The target is an N-acetyltransferase family protein from Sphingosinicellaceae.

Target sequence: MADPAIIRDARADDDAGILAIVNDAILNTTAWYDHAPWTTEHVAEWRTAKLATGLPLIIADVANGVAGFGTFGPFRARQAYAGTAEHSVYISNTSRGHGYGRQLLEALIGLARTRGLHTLVGGVDSLNAGSLAFHRALGFEEAGRLREVGRKFDRWLTLVFMQKLL

Starting nanobody, numbered sequentially along the chain: QVQLVESGGGLVQPGGRLRLSCAASGFIFKYYAMQWYRQSPGTERELVAAISSSGDDIDYGDSVKGRFTISRDNAKTTVYLEMNSLKPEDTATYYCSAMKAFTRYWGRGTQVTVSS

Backbone model:
Amino acid sequence: MADPAIIRDARADDDAGILAIVNDAILNTTAWYDHAPWTTEHVAEWRTAKLATGLPLIIADVANGVAGFGTFGPFRARQAYAGTAEHSVYISNTSRGHGYGRQLLEALIGLARTRGLHTLVGGVDSLNAGSLAFHRALGFEEAGRLREVGRKFDRWLTLVFMQKLL
Amino acid sequence: QVQLVESGGGLVQPGGRLRLSCAASGFIFKYYAMQWYRQSPGTERELVAAISSSGDDIDYGDSVKGRFTISRDNAKTTVYLEMNSLKPEDTATYYCSAMKAFTRYWGRGTQVTVSS
């Protein structure tokens, strides 16, 4: 049984671990709807942009490594959406199955409540049964499906929105 | 209501130093990243420094790296900007900032003037 992760804010020393997780998701999965791998500079720019805009980026820290990360940002830009955030949680390929995703998403839920947000929404690929089950276990419900809105690995991808009212 | 109140601005000679403070209220300060921005007449506000909620991550604008230091005291709900080696181009109104529920809040600003 693995020890719980330490959940903390990201810092510059985490960039390599974050990069490995991001690029595995981009190149090898449908969990990240992008095509080109990131560079170390892209991670640093992304992390410092979160810092500058006041958006959270948190780390599951285990045995001197990054087991996963979580974040949220605006669901949509218009003012009426200001109570709704879209979240993301990603776990290192080698760290899955240890409850770190639960720790991260519980922390994001807590941050969202503290910051006065009303709704969290996460986009999950329809064939990612593990992520769908994971979200349901934490009290998210399917709020909609957008069929064939993504394209990756020569197939059309269906995006499922999982929603939690806070 | 989010309130951010800056202080510590003033007139200083080139090479001088100032320390700005921003007292925050109306939110649970320790859960929010904080930022300093500045604006000169005729320009857009530019990021000067940002600090994470824990203080473990910090970023500076290129023009102030090595001269300015951001810090925070979560017990006093205050964020600071220590400004050293001030130059005339640092003359600006300095604003404390935080984002709550995706709305950015600003203080009224404090004027820093570096005269020569």

All structures and changes in binding described here are computed predictions, not laboratory measurements.

## Candidate 1

The nanobody's Tyr31 goes to Thr and Gln35 to Trp in CDR1, and Ile51 to Phe in CDR2. This candidate is predicted to bind more weakly than the starting design, our first reference, and has no reliable placement on the target.

In the reference, Tyr31 rests on the target's helical Leu111 and Thr114, while Gln35 hydrogen-bonds to the backbone of target Leu51. Threonine has less reach than tyrosine, and tryptophan is unlikely to reproduce the glutamine's bond. Either could matter, as could the added bulk at Ile51, which only grazes the target.

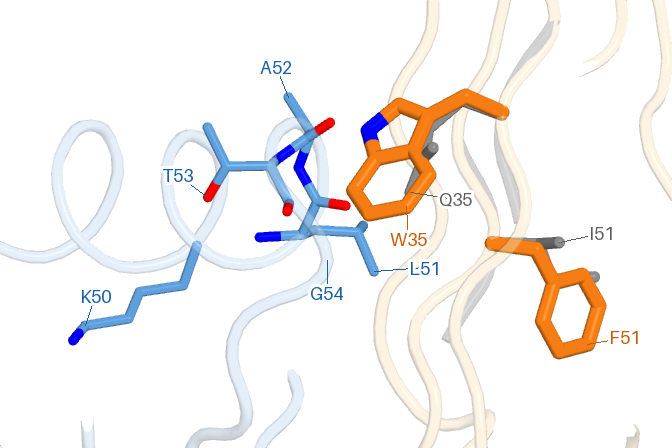
Gln35 to Trp and Ile51 to Phe, overlaid on the earlier pose near target Leu51 and Ala52, with old side chains gray, new ones orange and target residues blue. In every panel, a dashed line is a polar contact in that particular model; the discussion ignores those that don't recur across predictions.

## Candidate 2

Next come Tyr32 to Lys in CDR1, with Ser52 to Asn and Ile58 to Val in CDR2. The modelled interface deteriorates, leaving the pose uncertain.

Tyr32 lies against target Arg115, so lysine would trade an aromatic partner for a like charge. That is a plausible cause, since the other two positions make only glancing contact, but it is not tested alone.

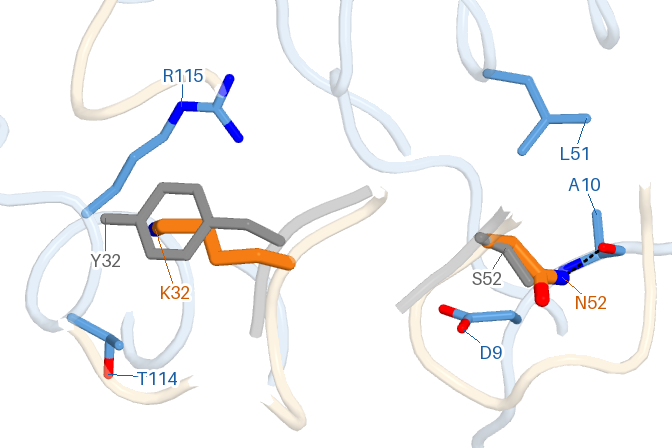
Ser52 to Asn and Tyr32 to Lys, with target Asp9, Leu51 and Arg115.

## Candidate 3

With Asp56 to Ala in CDR2 and Lys100 to Val in CDR3, the nanobody scores below the reference and finds no convincing pose.

Asp56 merely brushes target Arg11, and Lys100 target Arg115. Such marginal contacts do not explain the loss.

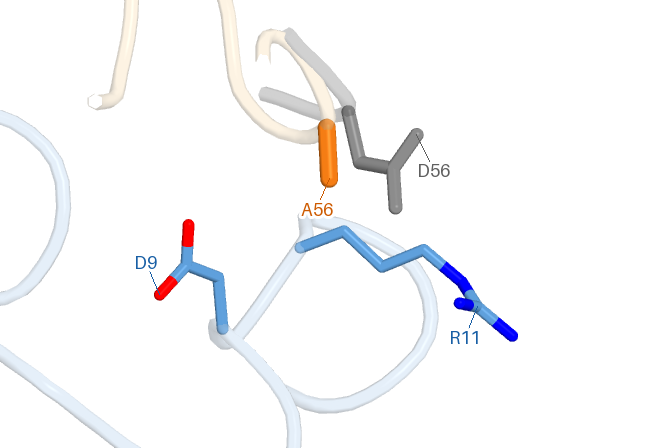
Asp56 to Ala beside target Asp9 and Arg11.

## Candidate 4

This candidate combines Asp56 to Asn, Ile58 to Pro and, in CDR3, Ala101 to Glu. Predicted binding is weaker, again without a dependable pose.

All three original residues touch the target only lightly. Ala101 sits near target Ala82, Arg115 and Leu117, where glutamate may be too large or polar despite the nearby positive charge. Proline could also distort CDR2.

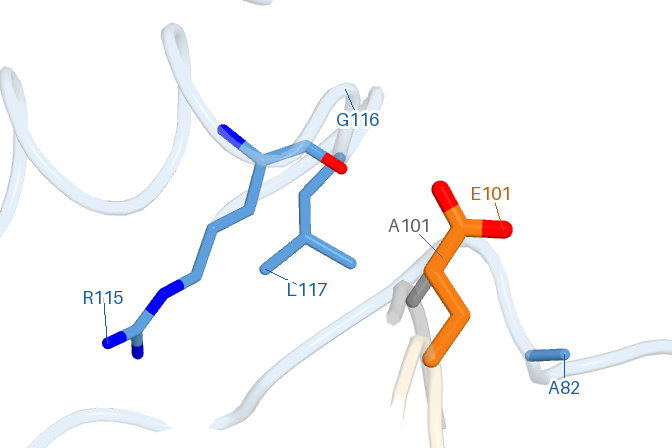
Ala101 to Glu near target Ala82, Arg115 and Leu117.

## Candidate 5

Tyr32 to Phe is paired with Phe102 to Leu in CDR3. The modelled interface improves, and this becomes the reference.

Phe32 keeps a ring against target Arg115. Leu102 gives up the phenylalanine's contacts with target Leu55 and Phe72 but still nestles among Gly73, Pro74, Ala82, Ala85 and Leu117. Its backbone now hydrogen-bonds to that of target Ala82, and the neighbouring Ala101 settles against target Leu117. The smaller side chain may let CDR3 sit closer, though the gain belongs to the pair of replacements.

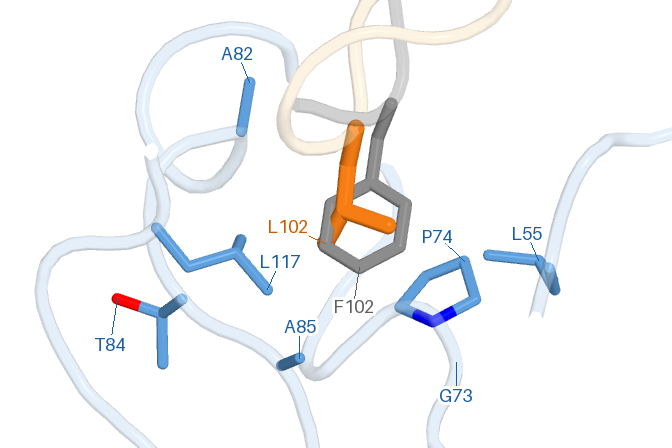
Phe102 to Leu among target Gly73, Pro74, Ala82, Ala85 and Leu117.

## Candidate 6

Within CDR3, Lys100 goes to Val and Leu102 to Phe. The result scores far below the reference and cannot be placed with confidence.

Restoring the ring may undo the close backbone approach of Leu102 to target Ala82. However, valine in place of the peripheral Lys100 also featured in candidate 3, so either replacement could contribute.

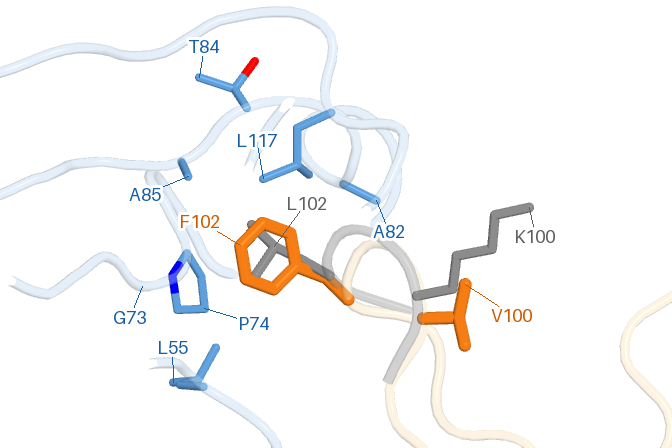
Leu102 to Phe and Lys100 to Val, with target Pro74, Ala82 and Leu117.

## Candidate 7

Here the replacements are Ile58 to Val, Ala101 to Gly and Leu102 to Asn. The candidate is predicted to bind more weakly.

Val58 grazes target Leu51 as isoleucine did. Gly101 retains a backbone hydrogen bond to target Arg115 but, lacking a methyl group, loses contact with Leu117. Asn102 hydrogen-bonds to the backbone of target Ala82 yet abandons Gly73, Pro74, Ala85 and Leu117. The nanobody's framework Tyr37 also loses its bond to the backbone of target Ala52. I infer that polar bonds alone cannot substitute for CDR3's hydrophobic packing.

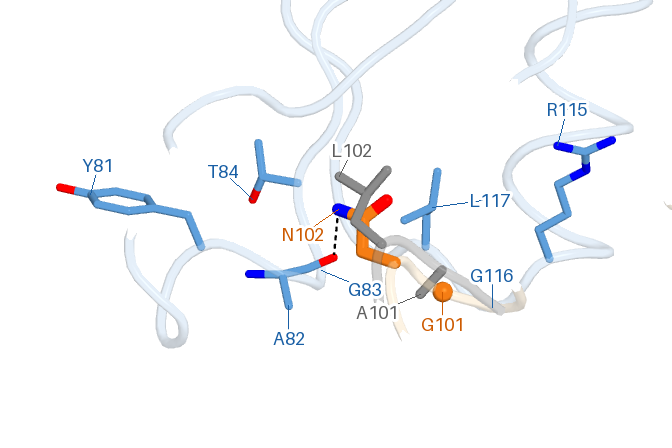
Leu102 to Asn and Ala101 to Gly near target Ala82, Arg115 and Leu117.

## Candidate 8

CDR3 receives Ala101 to Ile, Leu102 to Phe and Arg104 to Gln. The modelled interface deteriorates sharply, and no trustworthy pose emerges.

Enlarging adjacent side chains could crowd a loop whose backbone bonds directly to target Arg115 and Ala82. The shorter glutamine may also fail to reach the backbone of target Ala52, to which Arg104 hydrogen-bonds.

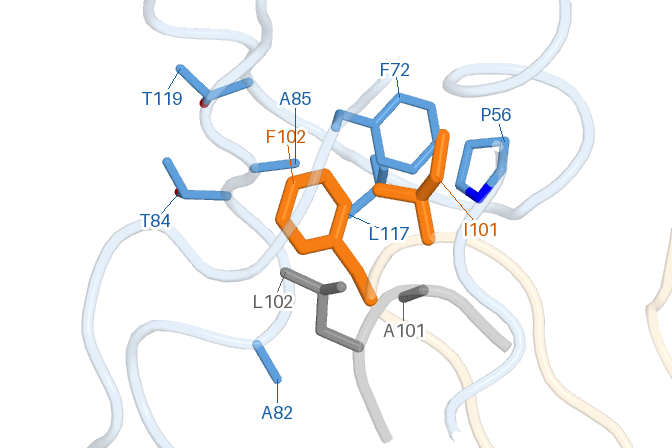
Leu102 to Phe and Ala101 to Ile, overlaid on the earlier pose near target Phe72, Ala82 and Leu117.

## Candidate 9

In CDR2, Ser54 goes to Arg and Asp57 to Tyr. Much weaker binding is predicted, with the nanobody's position left unresolved.

Ser54 hydrogen-bonds to Asp9 on a target strand, while Asp57 forms a salt bridge with Arg47 on a target helix. Both new side chains are much larger, and together they make the loop more positive beside target Arg11 and Arg47. Crowding and poor charge matching are both plausible.

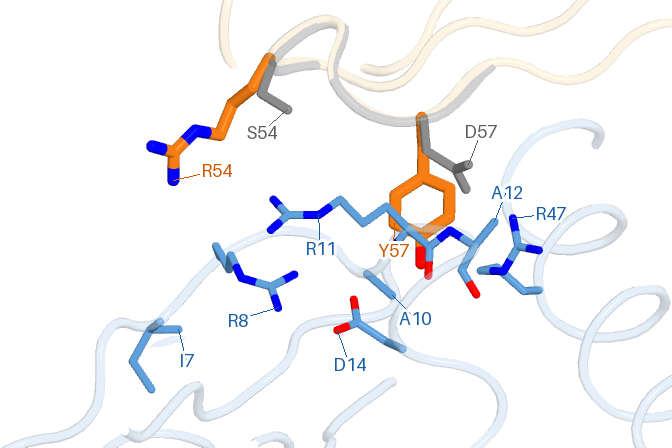
Asp57 to Tyr and Ser54 to Arg, overlaid on the earlier pose near target Arg8, Arg11 and Arg47.

## Candidate 10

Tyr31 to Trp accompanies Leu102 to Phe. This combination falls far below the reference in score and has no well-defined pose.

Tyr31 leans on target Thr114 and hydrogen-bonds to Arg115 through its own backbone, an arrangement a larger ring might disturb. Phe102 again comes with a large loss, which keeps us from judging tryptophan separately.

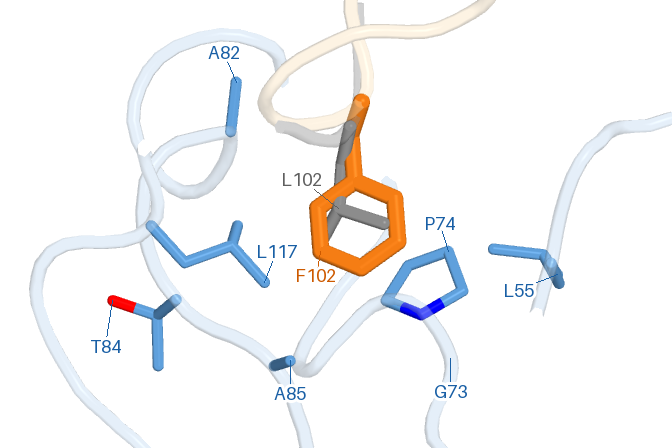
Leu102 to Phe near target Leu55, Pro74, Ala82 and Leu117.

## Candidate 11

Asp57 to Asn in CDR2 comes with Met99 to Thr in CDR3. The pair is predicted to bind more tightly and is carried forward as the reference.

Asn57 gives up the salt bridge with target Arg47 and hydrogen-bonds to the backbone of Ala10, while staying against Leu51. The nanobody's Ser53 loses its bond to target Asp9. Where Met99 simply lay against target Thr53 and Gly54, Thr99 hydrogen-bonds to the Thr53 backbone and keeps the Gly54 contact. A small hydroxyl-bearing residue seems suited to this helix end, although its effect is not isolated.

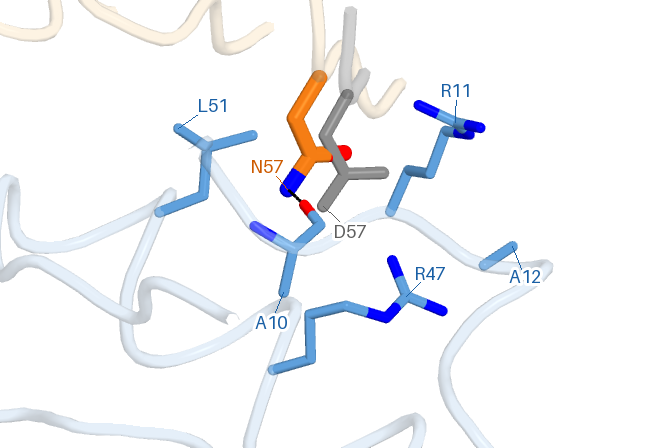
Asp57 to Asn among target Ala10, Arg11, Arg47 and Leu51.

## Candidate 12

Asn57 to Asp and Leu102 to Phe restore two starting residues. The modelled interface deteriorates greatly.

Asp57 recovers its salt bridge with target Arg47, and the nanobody's Ser53 and Ser54 gain bonds to target Asp9. Phe102 reaches target Leu55 and Phe72 again, but the backbone bond to Ala82 disappears, as does the packing of Ala101 on target Leu117. Given the earlier candidates, the ring is the likelier cause: it touches more of the target but appears to seat the loop less well.

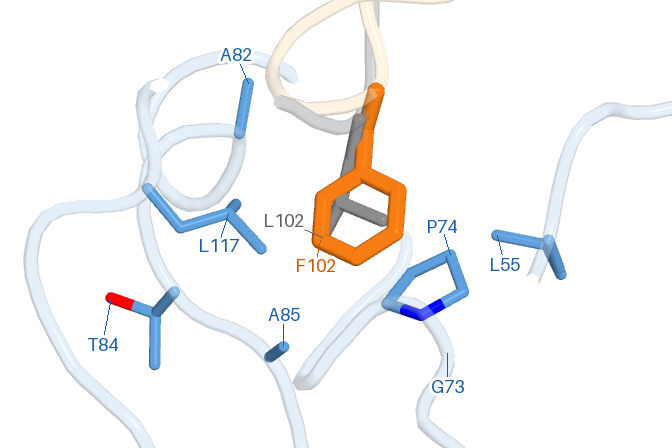
Leu102 to Phe beside target Gly73, Ala82, Ala85 and Leu117.

## Candidate 13

CDR2 takes Ser53 to Tyr, Asn57 to Asp and Asp59 to Thr. This candidate scores above the reference and replaces it.

Tyr53 lies against target Asp9, which serine scarcely reached. Asp57 trades the asparagine's bond to target Ala10 for the Arg47 salt bridge. Thr59 keeps the contact with target Thr48 and adds Leu51, a surface that plausibly prefers a neutral, partly nonpolar neighbour. Ser54 gains a backbone bond to target Asp9, while Phe32 loses packing on target Thr114 and Ser52 on Asp9. Credit cannot be divided, but Asp57 is compatible with a gain, strengthening the suspicion about Phe102.

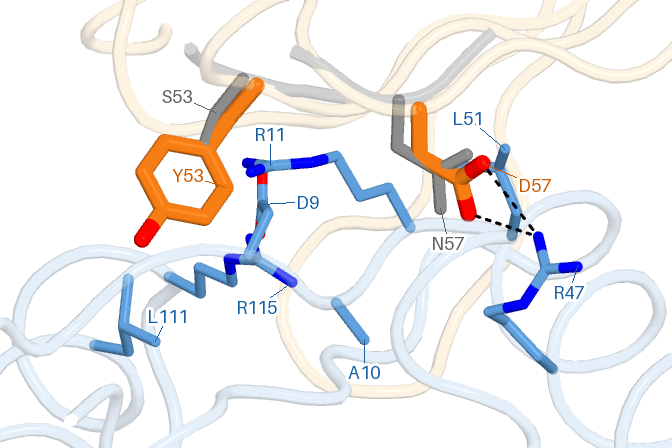
Asn57 to Asp and Ser53 to Tyr, with target Asp9, Arg11, Arg47 and Leu51.

## Candidate 14

Phe32 to Asp is combined with Asp56 to Tyr. Binding is predicted to be far weaker.

Asp32 forms a salt bridge with target Arg115 in place of ring packing, and Tyr56 reaches target Arg8, whereas aspartate only skimmed Arg11. These contacts do not themselves explain the drop. An exposed ion pair may be worth less than an aromatic face against arginine, or losing Asp56 may be costly.

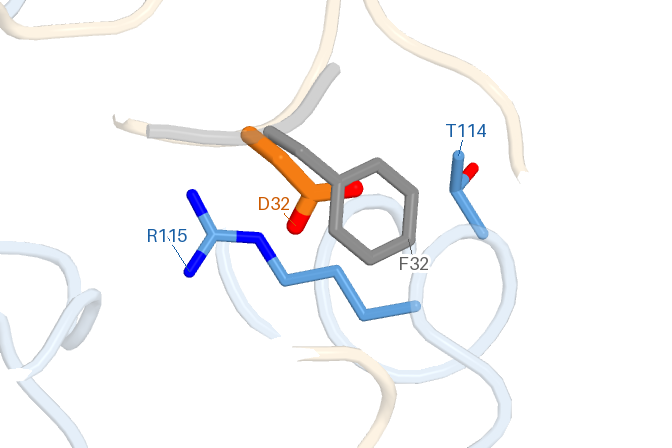
Phe32 to Asp beside target Thr114 and Arg115.

## Candidate 15

Phe32 goes to Tyr and Ser54 to Ile. The candidate scores far below the reference, with no credible pose.

Isoleucine lacks the hydroxyl through which Ser54 bonds to target Asp9 and would put a branched hydrocarbon beside that charge. Tyr32 packed against target Arg115 in the starting design, so position 54 seems the likelier cause, though the ring's added hydroxyl may contribute.

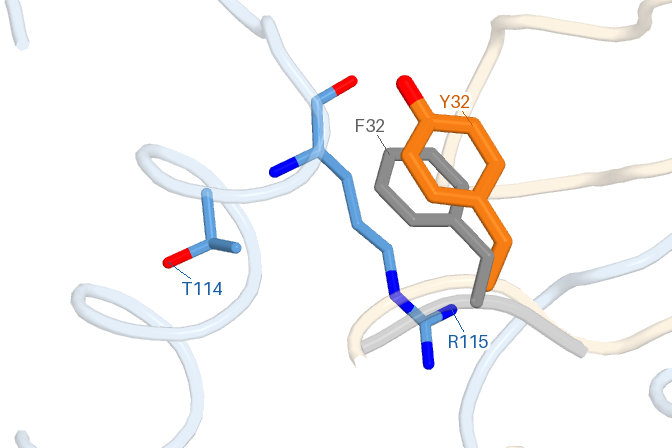
Phe32 to Tyr, overlaid on the earlier pose beside target Thr114 and Arg115.

## What the predictions favor

The best design is candidate 13: QVQLVESGGGLVQPGGRLRLSCAASGFIFKYFAMQWYRQSPGTERELVAAISYSGDDITYGDSVKGRFTISRDNAKTTVYLEMNSLKPEDTATYYCSATKALTRYWGRGTQVTVSS

It carries Tyr32 to Phe, Ser53 to Tyr, Asp59 to Thr, Met99 to Thr and Phe102 to Leu. It is predicted to bind far more tightly than the start, although its modelled interface is only moderately certain.

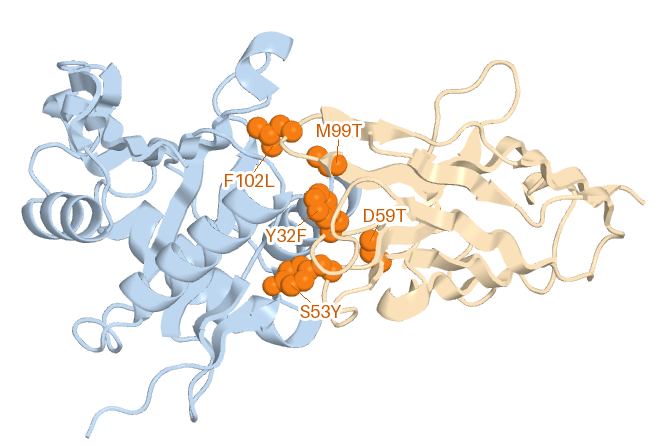
The final complex, with the target pale blue, the nanobody pale orange and side chains that differ from the start as orange spheres.

Because replacements always came in groups, individual preferences remain inferences. In CDR3, the predictions favor a small Ala101 and an aliphatic Leu102, which pack around target Leu117 while their backbones bond to Arg115 and Ala82. In CDR1, they favor the rings of Tyr31 and Phe32 against target Thr114 and Arg115.

Along the target's Leu51 to Thr53 helix, the favored design offers hydrogen bonds from Gln35, Tyr37, Thr99 and Arg104 to the backbone, with neutral Thr59 packed alongside. In CDR2, small polar Ser52 and Ser54 bond to target Asp9 while Tyr53 covers it, and position 57 accepts either aspartate or asparagine.

On this evidence, avoid phenylalanine or asparagine at 102, changing the size of 101, charge at 32, and bulk at 54 or 57. Treat Asp56 and Lys100 cautiously too: despite their faint contacts, every candidate that replaced either scored lower.